Substitutions in a minibinder against an SH3b domain-containing protein

The target was an SH3b domain-containing protein from Synechococcus lacustris.

Target sequence: MALVLLFFYPHSIWLPSLLGSPANVCNADFQVSLRVGPNQRFPVITTLPNGTPLQLIRRQFNQLGQEWSLVNAGGAEGFIPSGPVCS

Starting binder sequence: GDFKRYRFRMRVKEGDEYKWYRFHLVVDEEENEAYAYASEEDKPSFYVGDDIEAKYNPDEGTVDITIFGNTYRVDLRKLQ

Modelled complex:
Amino acid sequence: MALVLLFFYPHSIWLPSLLGSPANVCNADFQVSLRVGPNQRFPVITTLPNGTPLQLIRRQFNQLGQEWSLVNAGGAEGFIPSGPVCS
Amino acid sequence: GDFKRYRFRMRVKEGDEYKWYRFHLVVDEEENEAYAYASEEDKPSFYVGDDIEAKYNPDEGTVDITIFGNTYRVDLRKLQ
Repeated sequence: MALVLLFFYPHSIWLPSLLGSPANVCNADFQVSLRVGPNQRFPVITTLPNGTPLQLIRRQFNQLGQEWSLVNAGGAEGFIPSGPVCS
Repeated sequence: GDFKRYRFRMRVKEGDEYKWYRFHLVVDEEENEAYAYASEEDKPSFYVGDDIEAKYNPDEGTVDITIFGNTYRVDLRKLQ
């Protein structure tokens, strides 16, 4: 009788889905700017390389009809255009 | 930079009507700047931001928000 040590790996008692759902930056060219608001006129918080893991909180439209995603990237919350967001 | 973020609702005049908007106010204390975006409570998936100006008054602890041509003064100490 072999005992499996599944208790040695308690998988994820952390609940990341409570803050959003898993996503990533999928712009194939360069970096995407994380902004304080849902328009290109808002200041940049930081830039996110292609492939950066994200927590997707919600998608919304600005008054120009552009879709922007509210995300968390490594603890920084802000907006990026929805196009380079892959879930 | 760290930005201070405030969320509140405010009734604003849009044309001939007064409507409730949910505001998101971002204050940069290092640069003495403020930024705002908002959504009408009946249209929460649609943000306005291009028509909103925000002027931070650091000595008073207030922000002047101009939306749809009208200016509203918000006391940041009352939002906490």

All structures and effects on binding described here are estimates from computed models, and none was measured.

Step 1. For the F46M variant, predicted affinity stayed level with that of the starting design, which remained the incumbent. Methionine lay against target F61 as phenylalanine had, suggesting that this binder loop position did not need an aromatic ring.

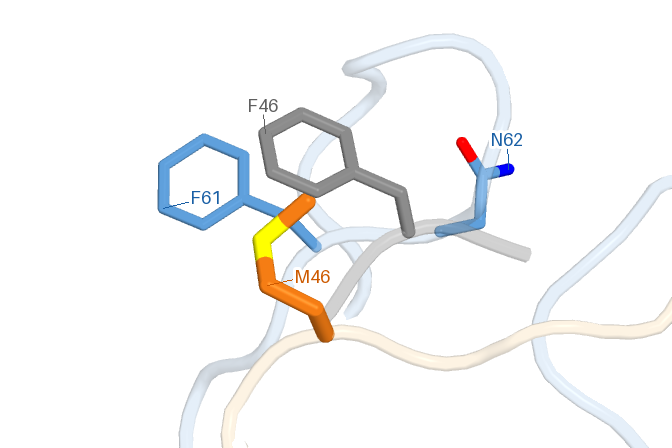
Binder substitution F46M near target F61 and N62, with the old side chain gray, the new one orange and target residues blue. Here and below, any dashes link polar atoms that lie close in one sampled model; only those that persist from model to model count as bonds in the text.

Step 2. The Y35D + V48L variant was predicted to bind far less tightly than the incumbent and was discarded. Binder Y35, in the third strand, had rested on target F42 and P43, and loop residue V48 on target Q63. The variant could not be placed reliably. A charge facing nonpolar rings was a plausible cause, though the substitutions were not separated.

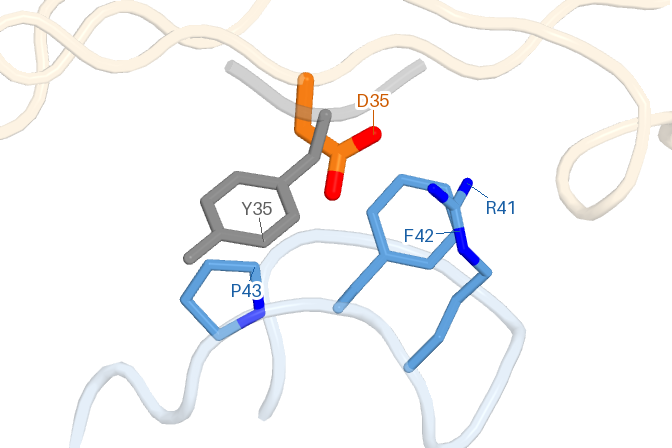
Y35D beside target R41, F42 and P43.

Step 3. The Y37L + S45Y change seemed to hurt modelled binding greatly and was dropped. Binder Y37, also in the third strand, had covered target G37, P38, F42 and F79, while S45 had shared a backbone hydrogen bond with target F61. No dependable pose emerged. Either the lost ring or the added loop bulk could have been responsible.

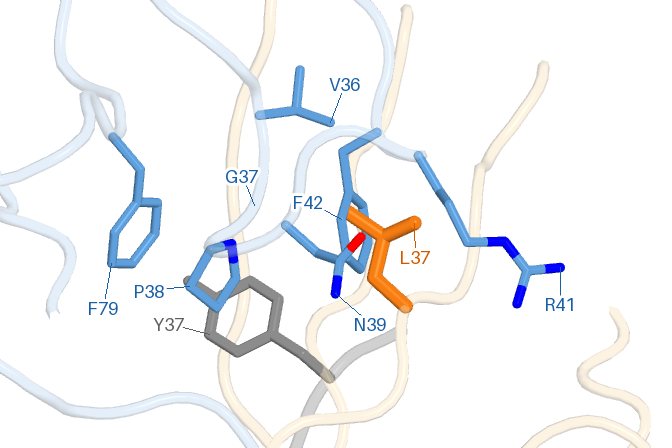
Y37L, laid onto the earlier pose, near target G37, P38, F42 and F79.

Step 4. Under V48F, the predicted interaction was essentially unaffected, and the incumbent stood. Phenylalanine only grazed target Q63, against which valine had packed. The backbone of binder G49 gained a hydrogen bond to target R41, while binder D50 lost its salt bridge to that arginine, changes that may have offset each other.

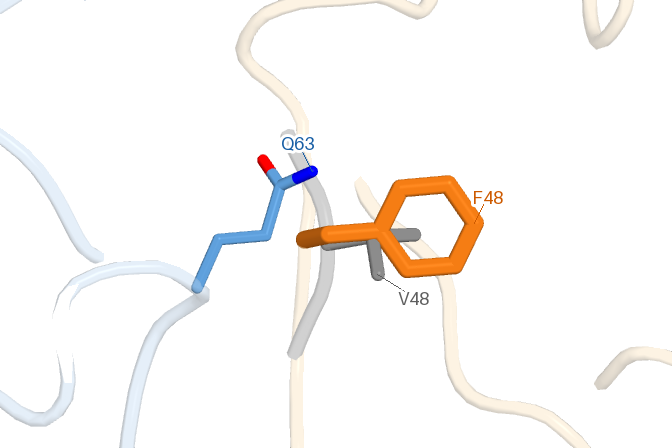
V48F beside target Q63.

Step 5. For Y47L, predicted affinity rose, and the variant became the incumbent. The loop tyrosine had lain against target P38, Q60 and F79, hydrogen-bonded to Q60, and paired its backbone with F61 and Q63. Leucine merely brushed Q63. These losses did not explain the gain, although the smaller residue may have let the loop settle differently.

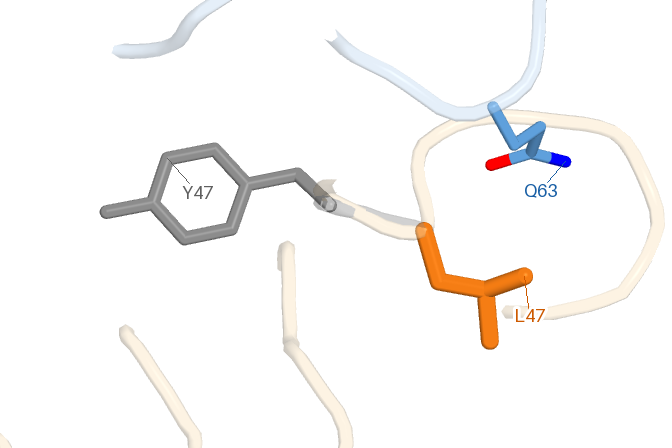
Y47L near target Q63, with the old binder laid onto the new pose.

Step 6. The V26F + D51E variant was predicted to bind less tightly than the incumbent and was set aside. Binder position 26, in the second strand, still met target V36. In the loop, glutamate packed against target Q63 and hydrogen-bonded to it, where aspartate had hardly reached. However, binder R7 lost its salt bridge to target E77, possibly because the bulky phenylalanine displaced the sheet.

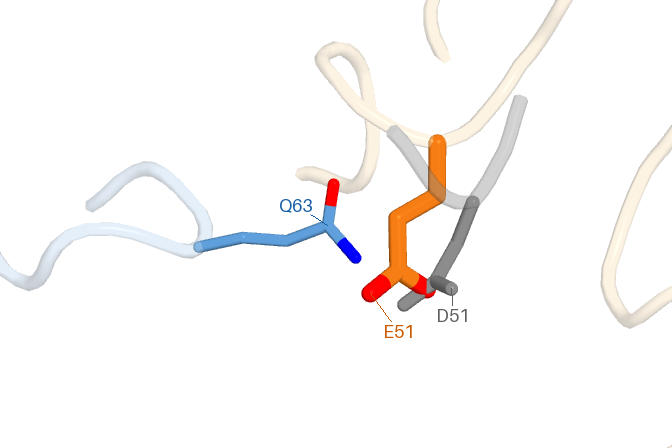
D51E near target Q63, with the old binder laid onto the new pose.

Step 7. The F3A + D51S change appeared very damaging to predicted binding and was rejected. Binder F3, in a loop near the amino terminus, had covered target V36, P43 and I45, whereas D51 had only skimmed target Q63. The variant had no trustworthy placement. Stripping the ring from that hydrophobic patch seemed the likelier cause.

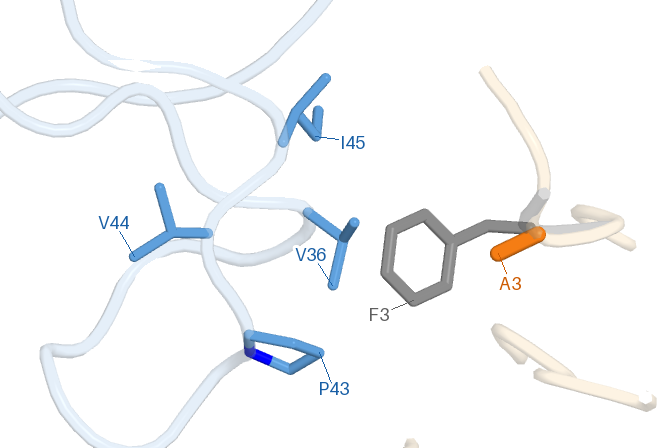
F3A, laid onto the earlier pose, near target V36, P43, V44 and I45.

Step 8. Under F46S + G49L, the modelled interaction was favoured, and both substitutions were carried forward. Binder F46 had by then been leaning on target N62; serine instead paired its backbone with target F61. At position 49, leucine packing replaced glycine's backbone hydrogen bond to target Q63. Binder V48 gained contact with target Q60 and backbone pairing with F61, and binder D50 settled against target N39. The loop apparently fitted the target's strand better, though neither substitution could be credited alone.

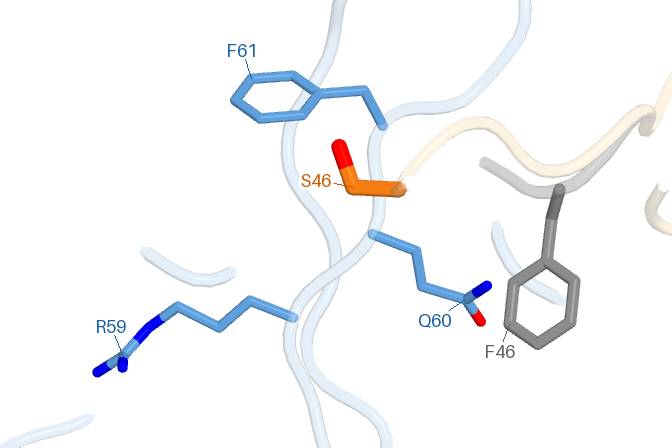
F46S near target R59, Q60 and F61, with the old binder laid onto the new pose.

Step 9. For F3P + L49I, predicted affinity fell steeply, and the incumbent was retained. Proline made no lasting contact where binder F3 had met target V36 and P43. Isoleucine still touched target Q63, but neighbouring binder D50 lost its hydrogen bond to the Q63 backbone. Both an uncovered hydrophobic patch and a loop constrained by beta-branching may have contributed.

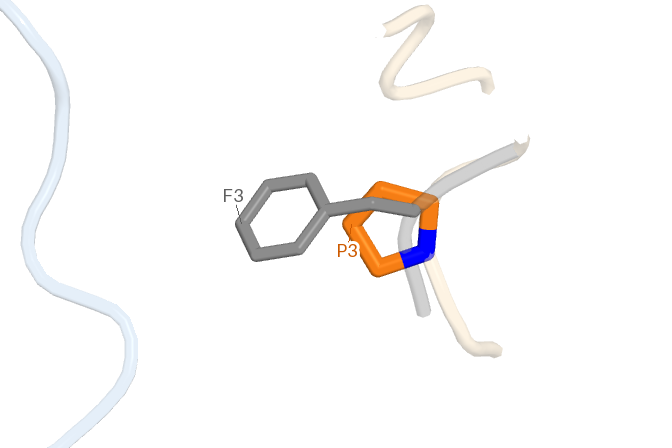
F3P, with the old binder laid onto the new pose and no target residue close enough to draw.

Step 10. The A36V + D50N variant was expected to bind much less tightly and was not kept. Binder A36, in the third strand, had scarcely contacted target R41 and F42; valine made a backbone hydrogen bond to R41. Binder D50 had nestled among target N39, F42 and N62, hydrogen-bonding to N39, R41, N62 and Q63, but asparagine kept only its backbone bond to Q63. The pose shifted, and binder S46 lost its pairing with target F61. The neutral amide was perhaps a poor stand-in for a carboxylate among these hydrogen-bond donors.

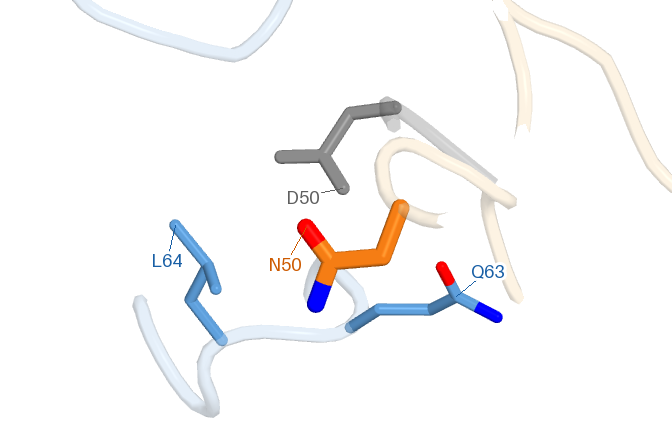
D50N near target Q63 and L64, with the old binder laid onto the new pose.

Step 11. The A36E + I52V change seemed to hurt predicted binding severely and was abandoned. Binder E36 gained a backbone hydrogen bond to target R41, while loop position 52 lost one and stayed only marginally in contact. This exchange hardly explained so large a decline. As in step 10, position 36 may have lacked room for a larger residue.

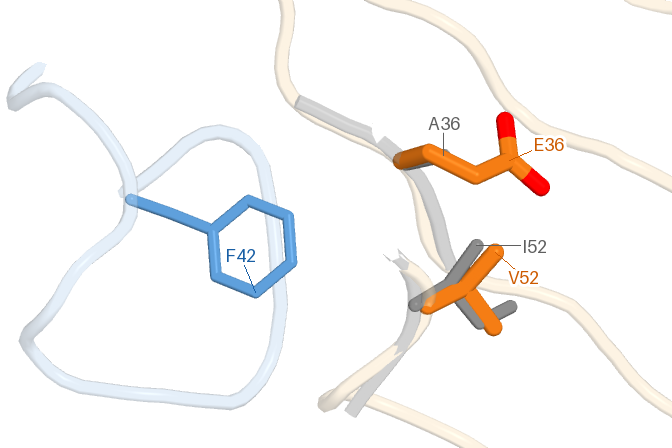
A36E + I52V near target F42, with the old binder laid onto the new pose.

Step 12. Under Y35N + Y37T, the computed interaction was strongly disfavoured, and the incumbent stayed. Asparagine still met target F42 and P43 and added V36, but threonine, while touching P38 and F42, no longer reached G37 or F79. Binder F3 left target P43, and binder D50 lost its hydrogen bond to target N62. Despite new contacts elsewhere, small polar residues probably covered this nonpolar surface less well than tyrosines.

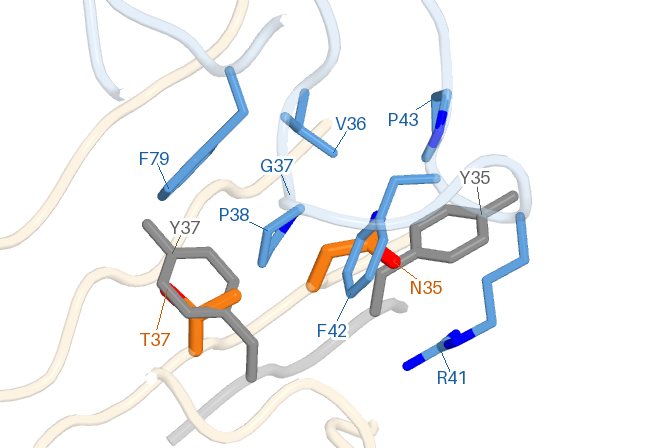
Y35N + Y37T near target V36, G37, P38, F42, P43 and F79.

Step 13. For F3W + I52W, predicted affinity dropped sharply, and neither substitution was adopted. Binder W3 kept target V36 and P43 and added I45, but W52 had no stable contact, forfeiting the backbone hydrogen bond to target R41. Binder V48 also came away from target Q60, F61 and N62. The damage thus appeared to centre on the loop, although W3 was not tested alone.

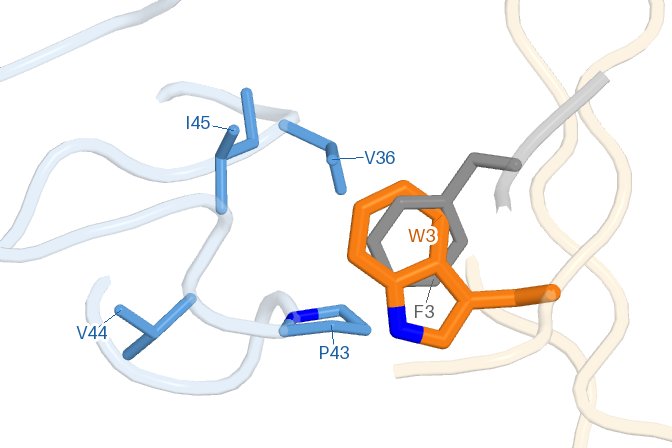
F3W beside target V36, P43, V44 and I45.

Step 14. The Y37M + D50G variant was predicted to bind far more weakly and was discarded. It gave no reliable model of the complex. The substitutions removed both the ring over target G37, P38, F42 and F79 and the carboxylate beside target N39 and N62, and either loss might have sufficed.

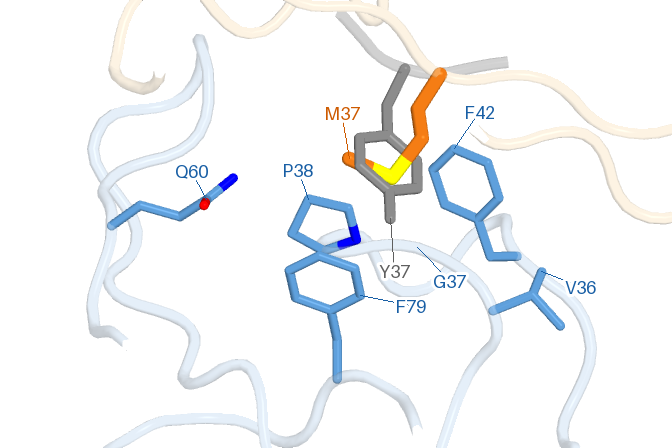
Y37M near target G37, P38, F42 and F79.

Step 15. The Y35I change seemed to hurt modelled binding greatly, so the tyrosine stayed. Isoleucine contacted target R41 and F42 but left P43. Binder S46 lost its pairing with target F61, and binder D50 its bond to the backbone of target Q63. This lone substitution suggested that hydrophobicity was not enough and that, consistent with steps 2 and 12, the broad ring mattered.

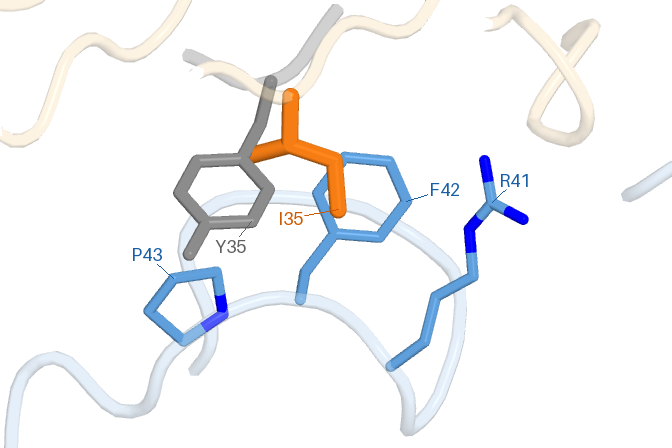
Y35I beside target R41, F42 and P43.

Step 16. Under V26A + D51E, the predicted interaction was favoured, and the variant became the incumbent. Alanine still touched target V36, while glutamate kept the backbone hydrogen bond to target Q63 and added packing against it. Binder D50 gained target P38 but lost its hydrogen bond to N62, and binder Y37 left target F42. D51E had also featured in step 6, so the contrast hinted that position 26 preferred a small residue, though the loop had changed in between.

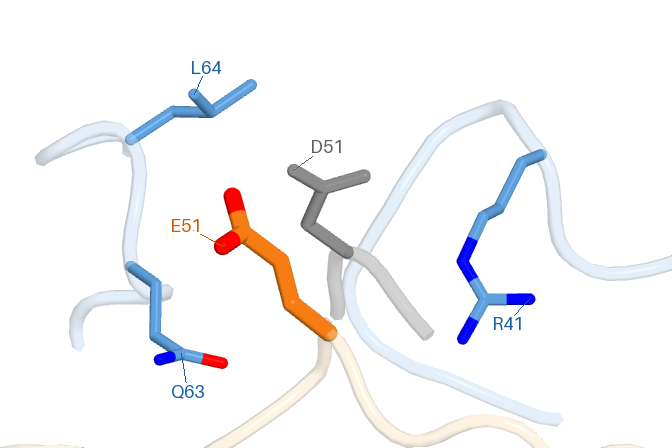
D51E beside target R41, Q63 and L64.

Step 17. For S45T + V48T, predicted affinity fell markedly, and the incumbent stood. Binder position 45 went from slight contact with target Q60 to lying against N62 and Q63. Binder V48 had met target P38, Q60 and N62 and paired with the F61 backbone; threonine kept P38 but moved to F42 and N39, hydrogen-bonding to the latter. The pose shifted, and binder L49 lost target Q63 while D50 lost its bond to N39. The new hydroxyl may have drawn the loop out of register, at a cost that new polar contacts elsewhere did not repay.

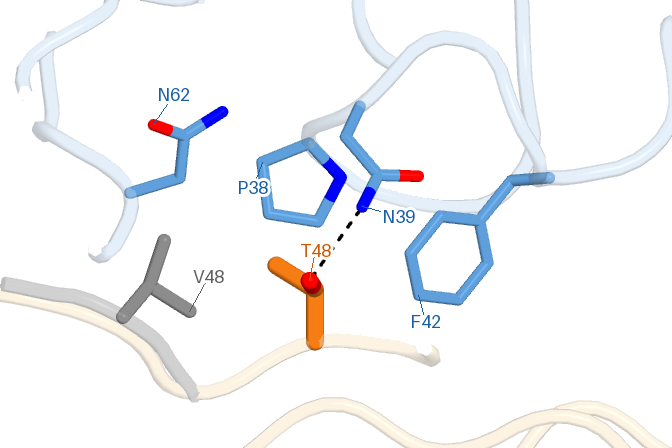
V48T near target P38, N39, F42 and N62, with the old binder laid onto the new pose.

The best design came from step 16 and carried V26A + F46S + Y47L + G49L + D51E. It was predicted to bind far better than the starting design, with a confidently modelled interface.

Final binder sequence: GDFKRYRFRMRVKEGDEYKWYRFHLAVDEEENEAYAYASEEDKPSSLVLDEIEAKYNPDEGTVDITIFGNTYRVDLRKLQ

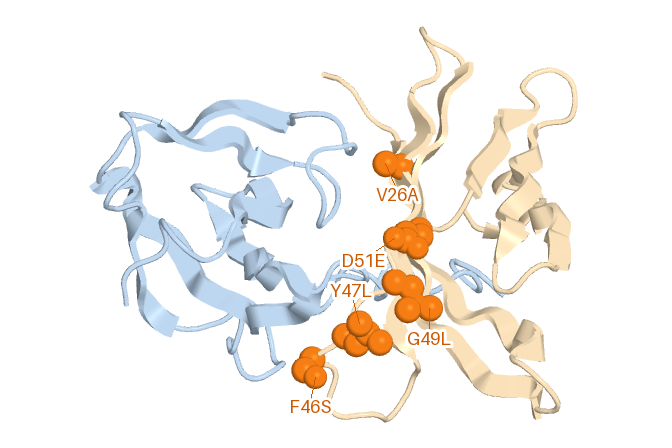
The final complex, with the target pale blue, the binder pale orange and side chains that differ from the start as orange spheres.

Against this target, the predictions favoured aromatic cover for the nonpolar surface: binder F3 on target V36 and P43, Y35 on F42 and P43, and Y37 on G37, P38 and F79. Small residues suited binder positions 26 and 36, and binder R5 and R7 engaged target E77 through a hydrogen bond and a salt bridge, respectively.

Along target Q60 to Q63, they favoured a closely fitted binder loop: small S46 and nonpolar V48 pairing with the target's F61 backbone, leucine rather than tyrosine at 47, L49 and E51 against target Q63, and the D50 carboxylate beside target N39 and N62. They argued against removing the rings at binder positions 3, 35 or 37, enlarging 26 or 36, replacing D50 or I52, or making 48 polar. Of these cautions, only the one at position 35 rested on a single substitution; the rest were inferred from pairs.